# Side-chain changes in a nanobody designed against a plasmid mobilization protein

The target is a plasmid mobilization protein from Erysipelotrichales, or possibly one domain of it. Its site is a helical stretch and an adjoining loop, where acidic residues lie among aromatic and aliphatic ones. All structures and outcomes here are computed, and none is confirmed by experiment.

Target sequence: MRKRTKEVLFRMTDEEYIFFSEKVIESGLSKQKYLLAAALDKEITNGKELGALTELNKNMAKQLSAINQVITDLDGFLTFNEIYGELPDNEEIHSLIEQFKECRFEGVMLWELLRSYLVDQNQKLD

Starting nanobody: QVQLQESGGGLVQPGGSLRLSCAASGDISSINIMGWYRQAPGHQRELVAVKFSAVLIIYTESVKGRFTISRDNARKMVYLQMNSLKPEDTAVYYCNALLISRRGSELDASDYWGQGTQVTVSS

Computed backbone of the complex, before any changes:
Amino acid sequence: MRKRTKEVLFRMTDEEYIFFSEKVIESGLSKQKYLLAAALDKEITNGKELGALTELNKNMAKQLSAINQVITDLDGFLTFNEIYGELPDNEEIHSLIEQFKECRFEGVMLWELLRSYLVDQNQKLD
Amino acid sequence: QVQLQESGGGLVQPGGSLRLSCAASGDISSINIMGWYRQAPGHQRELVAVKFSAVLIIYTESVKGRFTISRDNARKMVYLQMNSLKPEDTAVYYCNALLISRRGSELDASDYWGQGTQVTVSS
Repeated sequence: MRKRTKEVLFRMTDEEYIFFSEKVIESGLSKQKYLLAAALDKEITNGKELGALTELNKNMAKQLSAINQVITDLDGFLTFNEIYGELPDNEEIHSLIEQFKECRFEGVMLWELLRSYLVDQNQKLD
Repeated sequence: QVQLQESGGGLVQPGGSLRLSCAASGDISSINIMGWYRQAPGHQRELVAVKFSAVLIIYTESVKGRFTISRDNARKMVYLQMNSLKPEDTAVYYCNALLISRRGSELDASDYWGQGTQVTVSS
């Protein structure tokens, strides 16, 4: 049973077909895969895609802010202990701080890639 | 300089409630950690509750579930809601603020204390 049950029919001139066929051969894909990639995966201005990616950027910013708040409080906890000696200081808390800092670094790297892509897309819309 | 002023202490019966307030004034733009300590007659001053700059709150075990610390950053206030008070809670309560600055391995910290407010729980 086929998953792809919808058709789109269109015609080409002889010259268009020759050029298309050369591009398909160069790609190493079947004609169907080539056309789907060109139509679906090609970077084109799409308001719905840009909207979805903009929401992802906001969610990533919120998550990174939450991680930074945790790191800030854990650093405060260790400093409070250093000054007052009121609370236990242990290797697990130091390890947790380092793990959160690593997560923050990775998140910032991914966020920069997303922001760069969104800036690029906005410039193409102009 | 930072100045801290407590209010809201008083005499209350066991099982009663009080709300302590601490107002911070002066150069308070970088206050990071605020909390409450108490000192009973014949005892060392002990931590009651501390609220860190973001989400972390720590209570001493004897007050968990009865006391709630909260903070109003816009008004530079910290509060201690004390419920189900016991005679053992009788003490002078002090507001504390700790300003922390860390650059690399260098630690710069300043602490400030209020003058205290008396809480007495007796039948």

Numbering is sequential along each chain, with no antibody scheme. Initially, the binder's CDR2 residues Ser53 to Leu56 form backbone hydrogen bonds to target Asp73, while binder Ile33, Val50, Phe52 and Leu98 gather around target Phe80.

## V55A

In the predictions, V55A appears to be neutral, and the starting design stays. Alanine preserves this CDR2 position's backbone hydrogen bond to target Asp73, which plausibly explains the tolerance. Elsewhere, binder Arg102 gains a salt bridge with target Asp75.

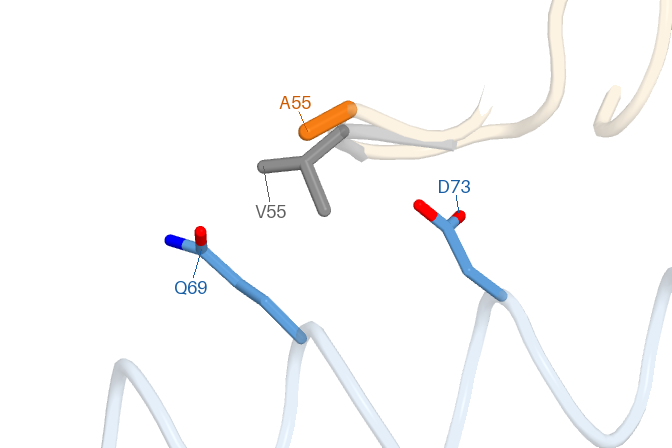
V55A is shown beside target Gln69 and Asp73, with the old side chain gray, the new one orange and target residues blue. Dashes in these pictures mark polar contacts in a single prediction; some don't hold up in repeat predictions, and the text doesn't count them.

## L98T

With L98T, predicted binding comes out weaker than for the starting design. In CDR3, Leu98 rests against target Phe80, Ile83 and Tyr84. The variant has no reliable pose, but the shorter, polar threonine probably covers this hydrophobic patch less well.

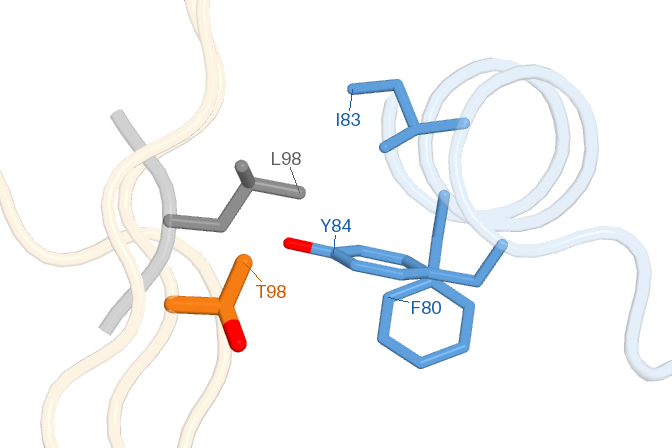
L98T is shown with target Phe80, Ile83 and Tyr84.

## L56H + N96W

This variant, set against the starting design, is a weaker predicted binder. Leu56 in CDR2 lies against target Asp73 and Phe77, and Asn96 in CDR3 hydrogen-bonds to target Tyr84. The new arrangement is uncertain; histidine's polarity, tryptophan's bulk or both could be responsible.

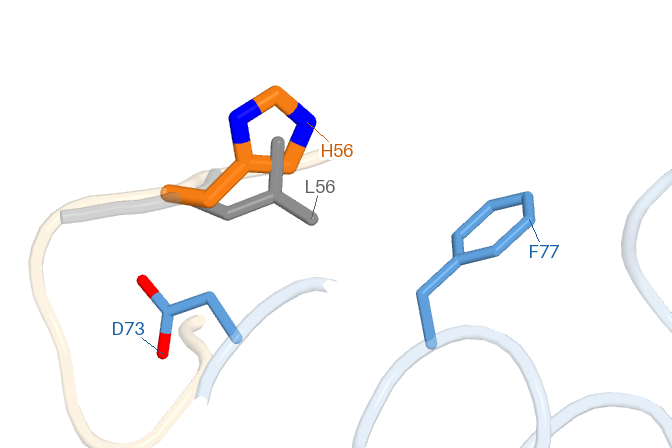
L56H is overlaid on the earlier pose, near target Asp73 and Phe77.

## S53N + L98A

Checked in silico, S53N + L98A looks like a downgrade and yields no dependable pose. Binder Ser53 originally hydrogen-bonds to target Asp73. Alanine at binder position 98 removes most of the side chain that meets target Phe80, Ile83 and Tyr84, a likely cost that this pair does not isolate.

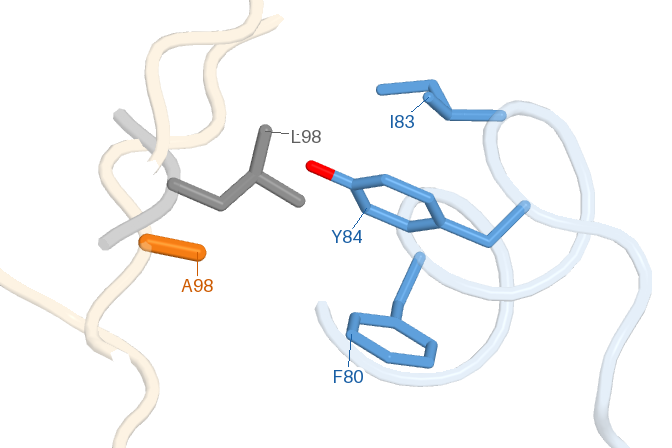
L98A is shown with target Phe80, Ile83 and Tyr84.

## I33F + A109L

As modelled, I33F + A109L appears to compromise binding. Ile33 in CDR1 sits against target Gly76 and Phe80, while Ala109 in CDR3 only grazes target Ile83. Both replacements are larger, and phenylalanine in particular could crowd an already close contact, but their placement is too uncertain to tell.

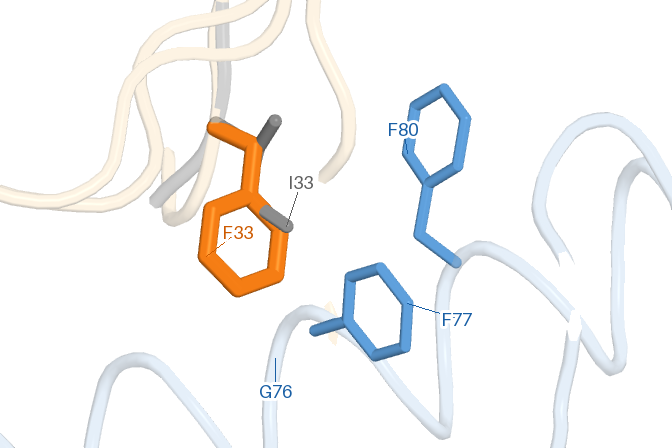
I33F is overlaid on the earlier pose, near target Gly76, Phe77 and Phe80.

## S53N + V55R

With S53N + V55R, computed binding comes out about equal to that of the starting design, which is retained. Both CDR2 positions keep their backbone hydrogen bonds to target Asp73. Binder Asn53 gives up serine's additional bond to that aspartate and touches target Thr72. The backbone seems to matter more here than the side chains.

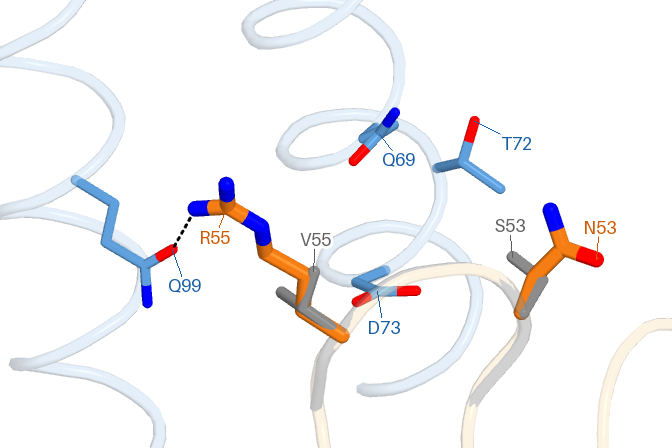
S53N + V55R is shown near target Gln69, Thr72 and Asp73, with the old binder overlaid on the new pose.

## S53G + A54V

Set against the starting design, S53G + A54V is a weaker predicted binder. Both original CDR2 residues bond to target Asp73, and binder Ala54 also touches target Gln69. No trustworthy pose emerges. Glycine may loosen the loop, or the β-branched valine may distort it.

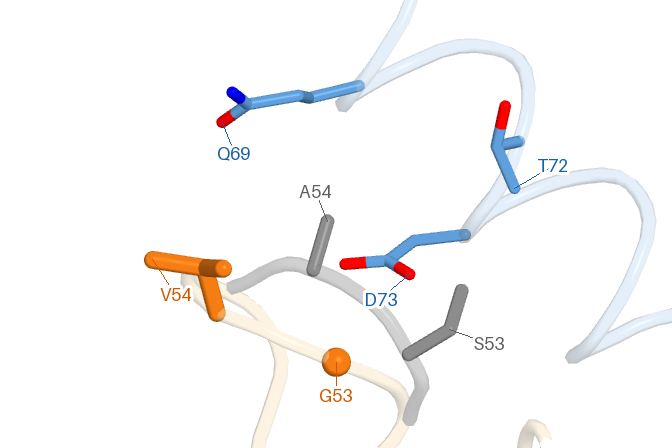
S53G + A54V is overlaid on the earlier pose, near target Gln69, Thr72 and Asp73.

## V50F

In silico, V50F looks like a downgrade. Val50 in CDR2 already contacts target Phe80, so there may be little room for a ring. The variant's own contacts are unresolved.

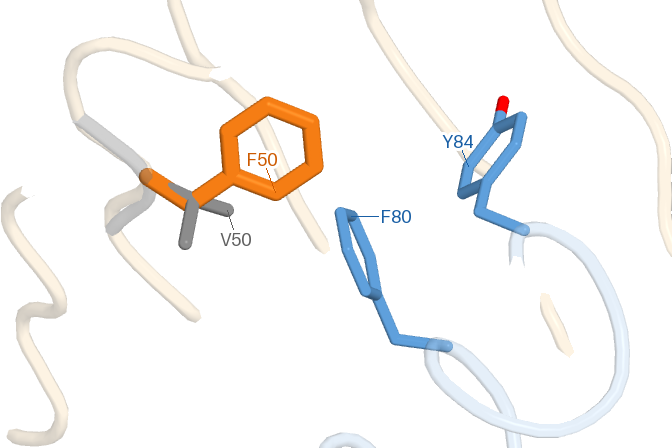
V50F is overlaid on the earlier pose, near target Phe80 and Tyr84.

## L56F + L98I

In the predictions, L56F + L98I appears to compromise binding. Binder Leu56 meets target Asp73 and Phe77, and binder Leu98 meets target Phe80, Ile83 and Tyr84. Neither replacement can be placed with confidence. Both remain hydrophobic, which suggests that shape matters at one or both positions.

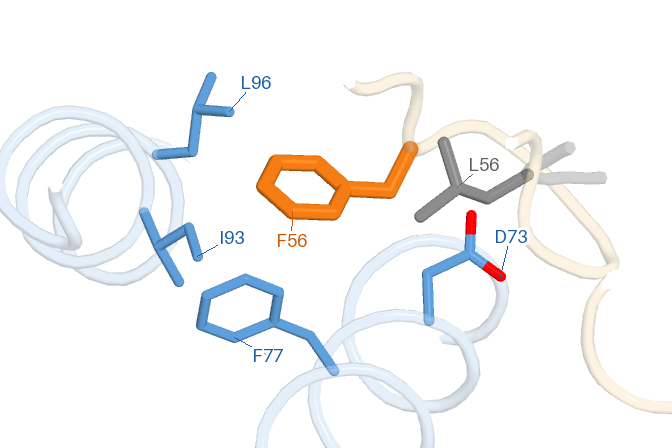
L56F is shown with target Asp73, Phe77, Ile93 and Leu96.

## V50W

With V50W, predicted binding comes out far weaker, leaving the starting design as the best design so far. The compact valine contact with target Phe80 gives way to an uncertain pose. Tryptophan faring worse than phenylalanine suggests a size limit at binder position 50.

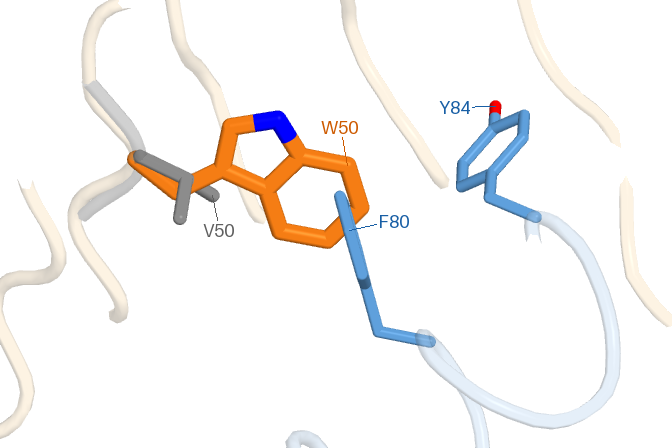
V50W is overlaid on the earlier pose, near target Phe80 and Tyr84.

## R102E + A109W

This variant, set against the starting design, is a stronger predicted binder, and both CDR3 changes are carried forward. Binder Trp109 rests against target Ile83, which alanine hardly reaches. Binder Glu102 loses arginine's hydrogen bond to target Thr79 and finds no lasting partner. Better coverage of the hydrophobic isoleucine is a plausible source of the gain, although the two changes are not tested separately.

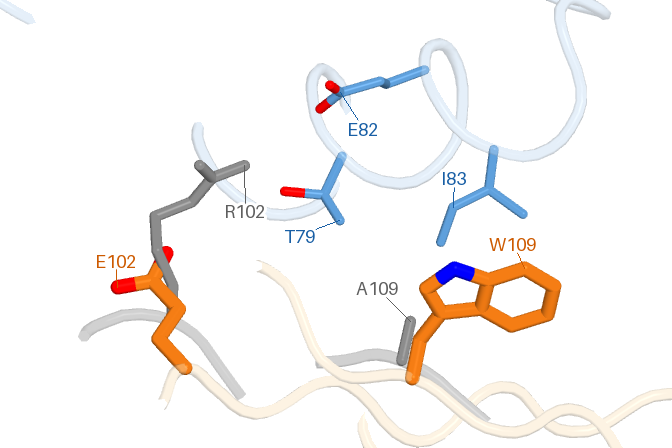
R102E + A109W is shown with target Thr79, Glu82 and Ile83.

## I31Y

Checked in silico, I31Y looks like an upgrade over the best design so far and is kept. Ile31 in CDR1 makes no consistent contact with the target, whereas tyrosine lies against target Thr72 and Gly76 and hydrogen-bonds to Asp73. Glycine leaves the helix surface open, which probably suits a flat ring, and a hydroxyl is a good partner for a carboxylate. Elsewhere, binder Leu47 gains contact with target Phe80 and binder Val55 with target Val70, while binder Tyr37 loses a hydrogen bond to target Glu86.

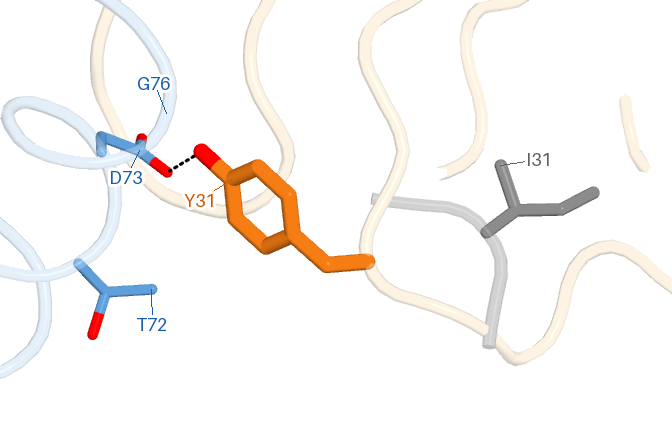
I31Y is shown with target Thr72, Asp73 and Gly76.

## I58Y

As modelled, I58Y appears to boost binding, and it joins the retained changes. Ile58 in CDR2 touches target Phe77 and Leu87. Tyrosine gives up the first, keeps the second and reaches Pro88 in the target's loop. Aromatic rings often stack well on proline, which may contribute here. The effect could also be indirect: binder Tyr37 regains its hydrogen bond to target Glu86, and binder Leu47 now touches that glutamate, though binder Phe52 loses contact with target Phe80.

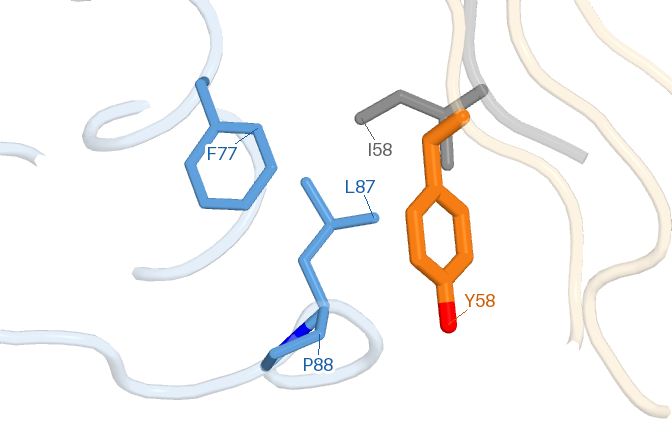
I58Y is shown with target Phe77, Leu87 and Pro88.

## I33K + L98G

With I33K + L98G, computed binding comes out far weaker than for the best design so far, and no reliable pose remains. Binder Ile33 covers target Gly76 and Phe80, and binder Leu98 covers target Phe80, Ile83 and Tyr84. Lysine brings a charge to this largely nonpolar surface, while glycine removes a side chain entirely. Either or both could undo the packing around target Phe80.

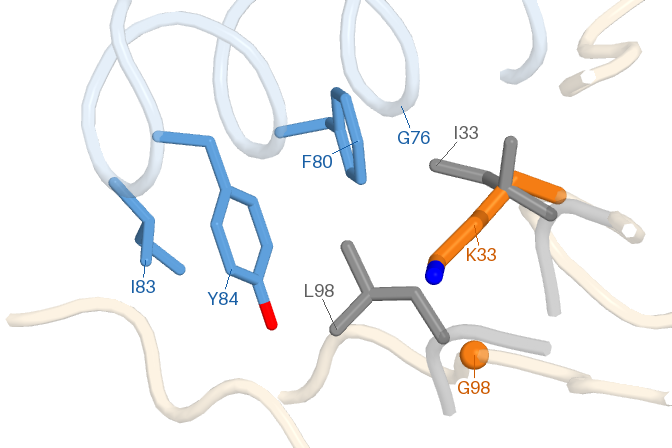
I33K + L98G is shown with target Gly76, Phe80, Ile83 and Tyr84.

## A54F + E102R

Set against the best design so far, A54F + E102R is a stronger predicted binder, and both changes are kept. In CDR2, Phe54 retains alanine's contact with target Gln69 and its backbone bond to target Asp73, and adds packing against target Thr72 and Asp73. In CDR3, the return to Arg102 restores the hydrogen bond to target Thr79. The gain may come from the broader contact, the recovered bond or both.

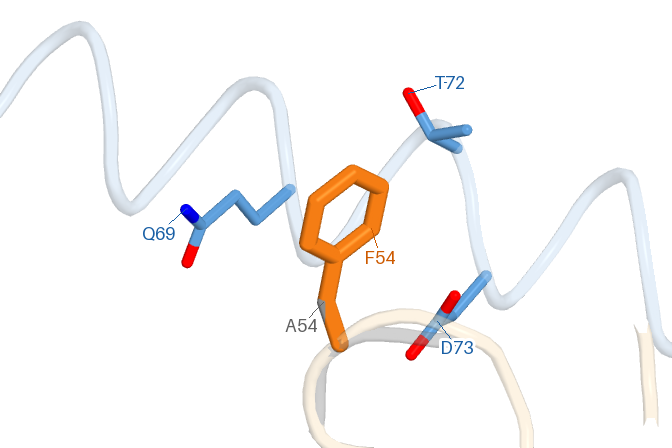
A54F is shown with target Gln69, Thr72 and Asp73.

## F54V + L56V

In silico, F54V + L56V looks like a large downgrade from the best design so far and is not kept. Both CDR2 positions still form backbone bonds to target Asp73, but binder Val54 no longer reaches target Thr72, and binder Val56 no longer reaches target Phe77. New contacts of binder Phe52 with target Phe80 and binder Val55 with target Asp73 do not appear to compensate. The backbone bonds seem to need support from a longer side chain at one or both positions.

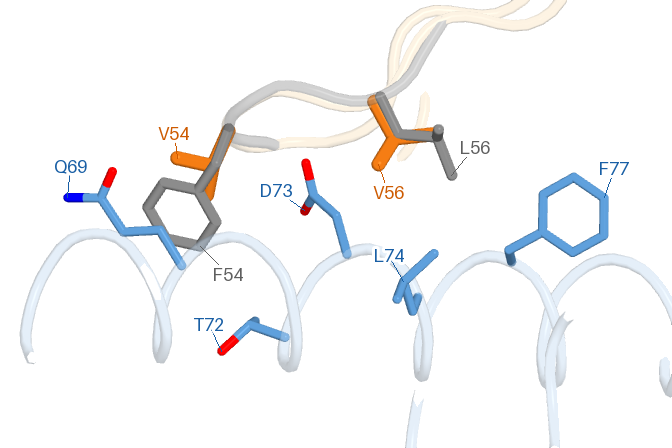
F54V + L56V is shown with target Gln69, Thr72, Asp73, Leu74 and Phe77.

## I31Y + A54F + I58Y + A109W

The best design overall is the one produced by A54F + E102R. It differs from the start by I31Y + A54F + I58Y + A109W, with binder position 102 back at its original arginine. Its predicted binding is far stronger than that of the starting design, and the interface is modelled with moderate confidence.

Final nanobody: QVQLQESGGGLVQPGGSLRLSCAASGDISSYNIMGWYRQAPGHQRELVAVKFSFVLIYYTESVKGRFTISRDNARKMVYLQMNSLKPEDTAVYYCNALLISRRGSELDWSDYWGQGTQVTVSS

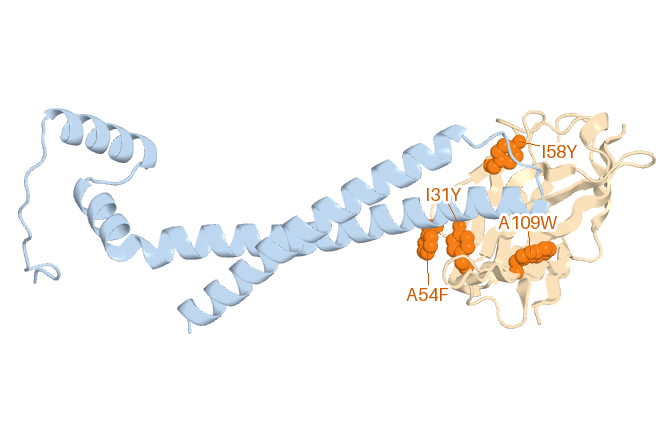
The final complex is shown with the target pale blue, the binder pale orange and the side chains that differ from the start as orange spheres.

## What this target wants from a binder

The predictions favor a binder with two anchors. One is the run of backbone hydrogen bonds from binder positions 53 to 56 to target Asp73, where position 55 tolerates side chains as different as alanine and arginine. The other is an aliphatic cluster of binder Ile33, Val50 and Leu98 around target Phe80, with the leucine extending to target Ile83 and Tyr84. Alongside these, binder Phe52 and Leu56 cover target Phe77, and binder Tyr37, Arg102 and Asp111 hydrogen-bond to target Glu86, Thr79 and Tyr84, respectively.

Around this core, the predictions favor aromatic side chains that reach more of the target: binder Tyr31 over target Thr72 and Gly76, and binder Tyr58 against target Leu87 and Pro88. Binder Phe54 and Trp109 fit the same pattern, though each is tested only alongside another change.

The predictions disfavor rings at binder position 50 and threonine at position 98. On the less direct evidence of paired changes, they also argue against the other replacements tried for binder Leu98, Ile33 and Leu56, against valine at position 54, and possibly against glycine at 53 and tryptophan at 96. Overall, they favor keeping the size and shape of the aliphatic core and adding aromatic surface at its edges.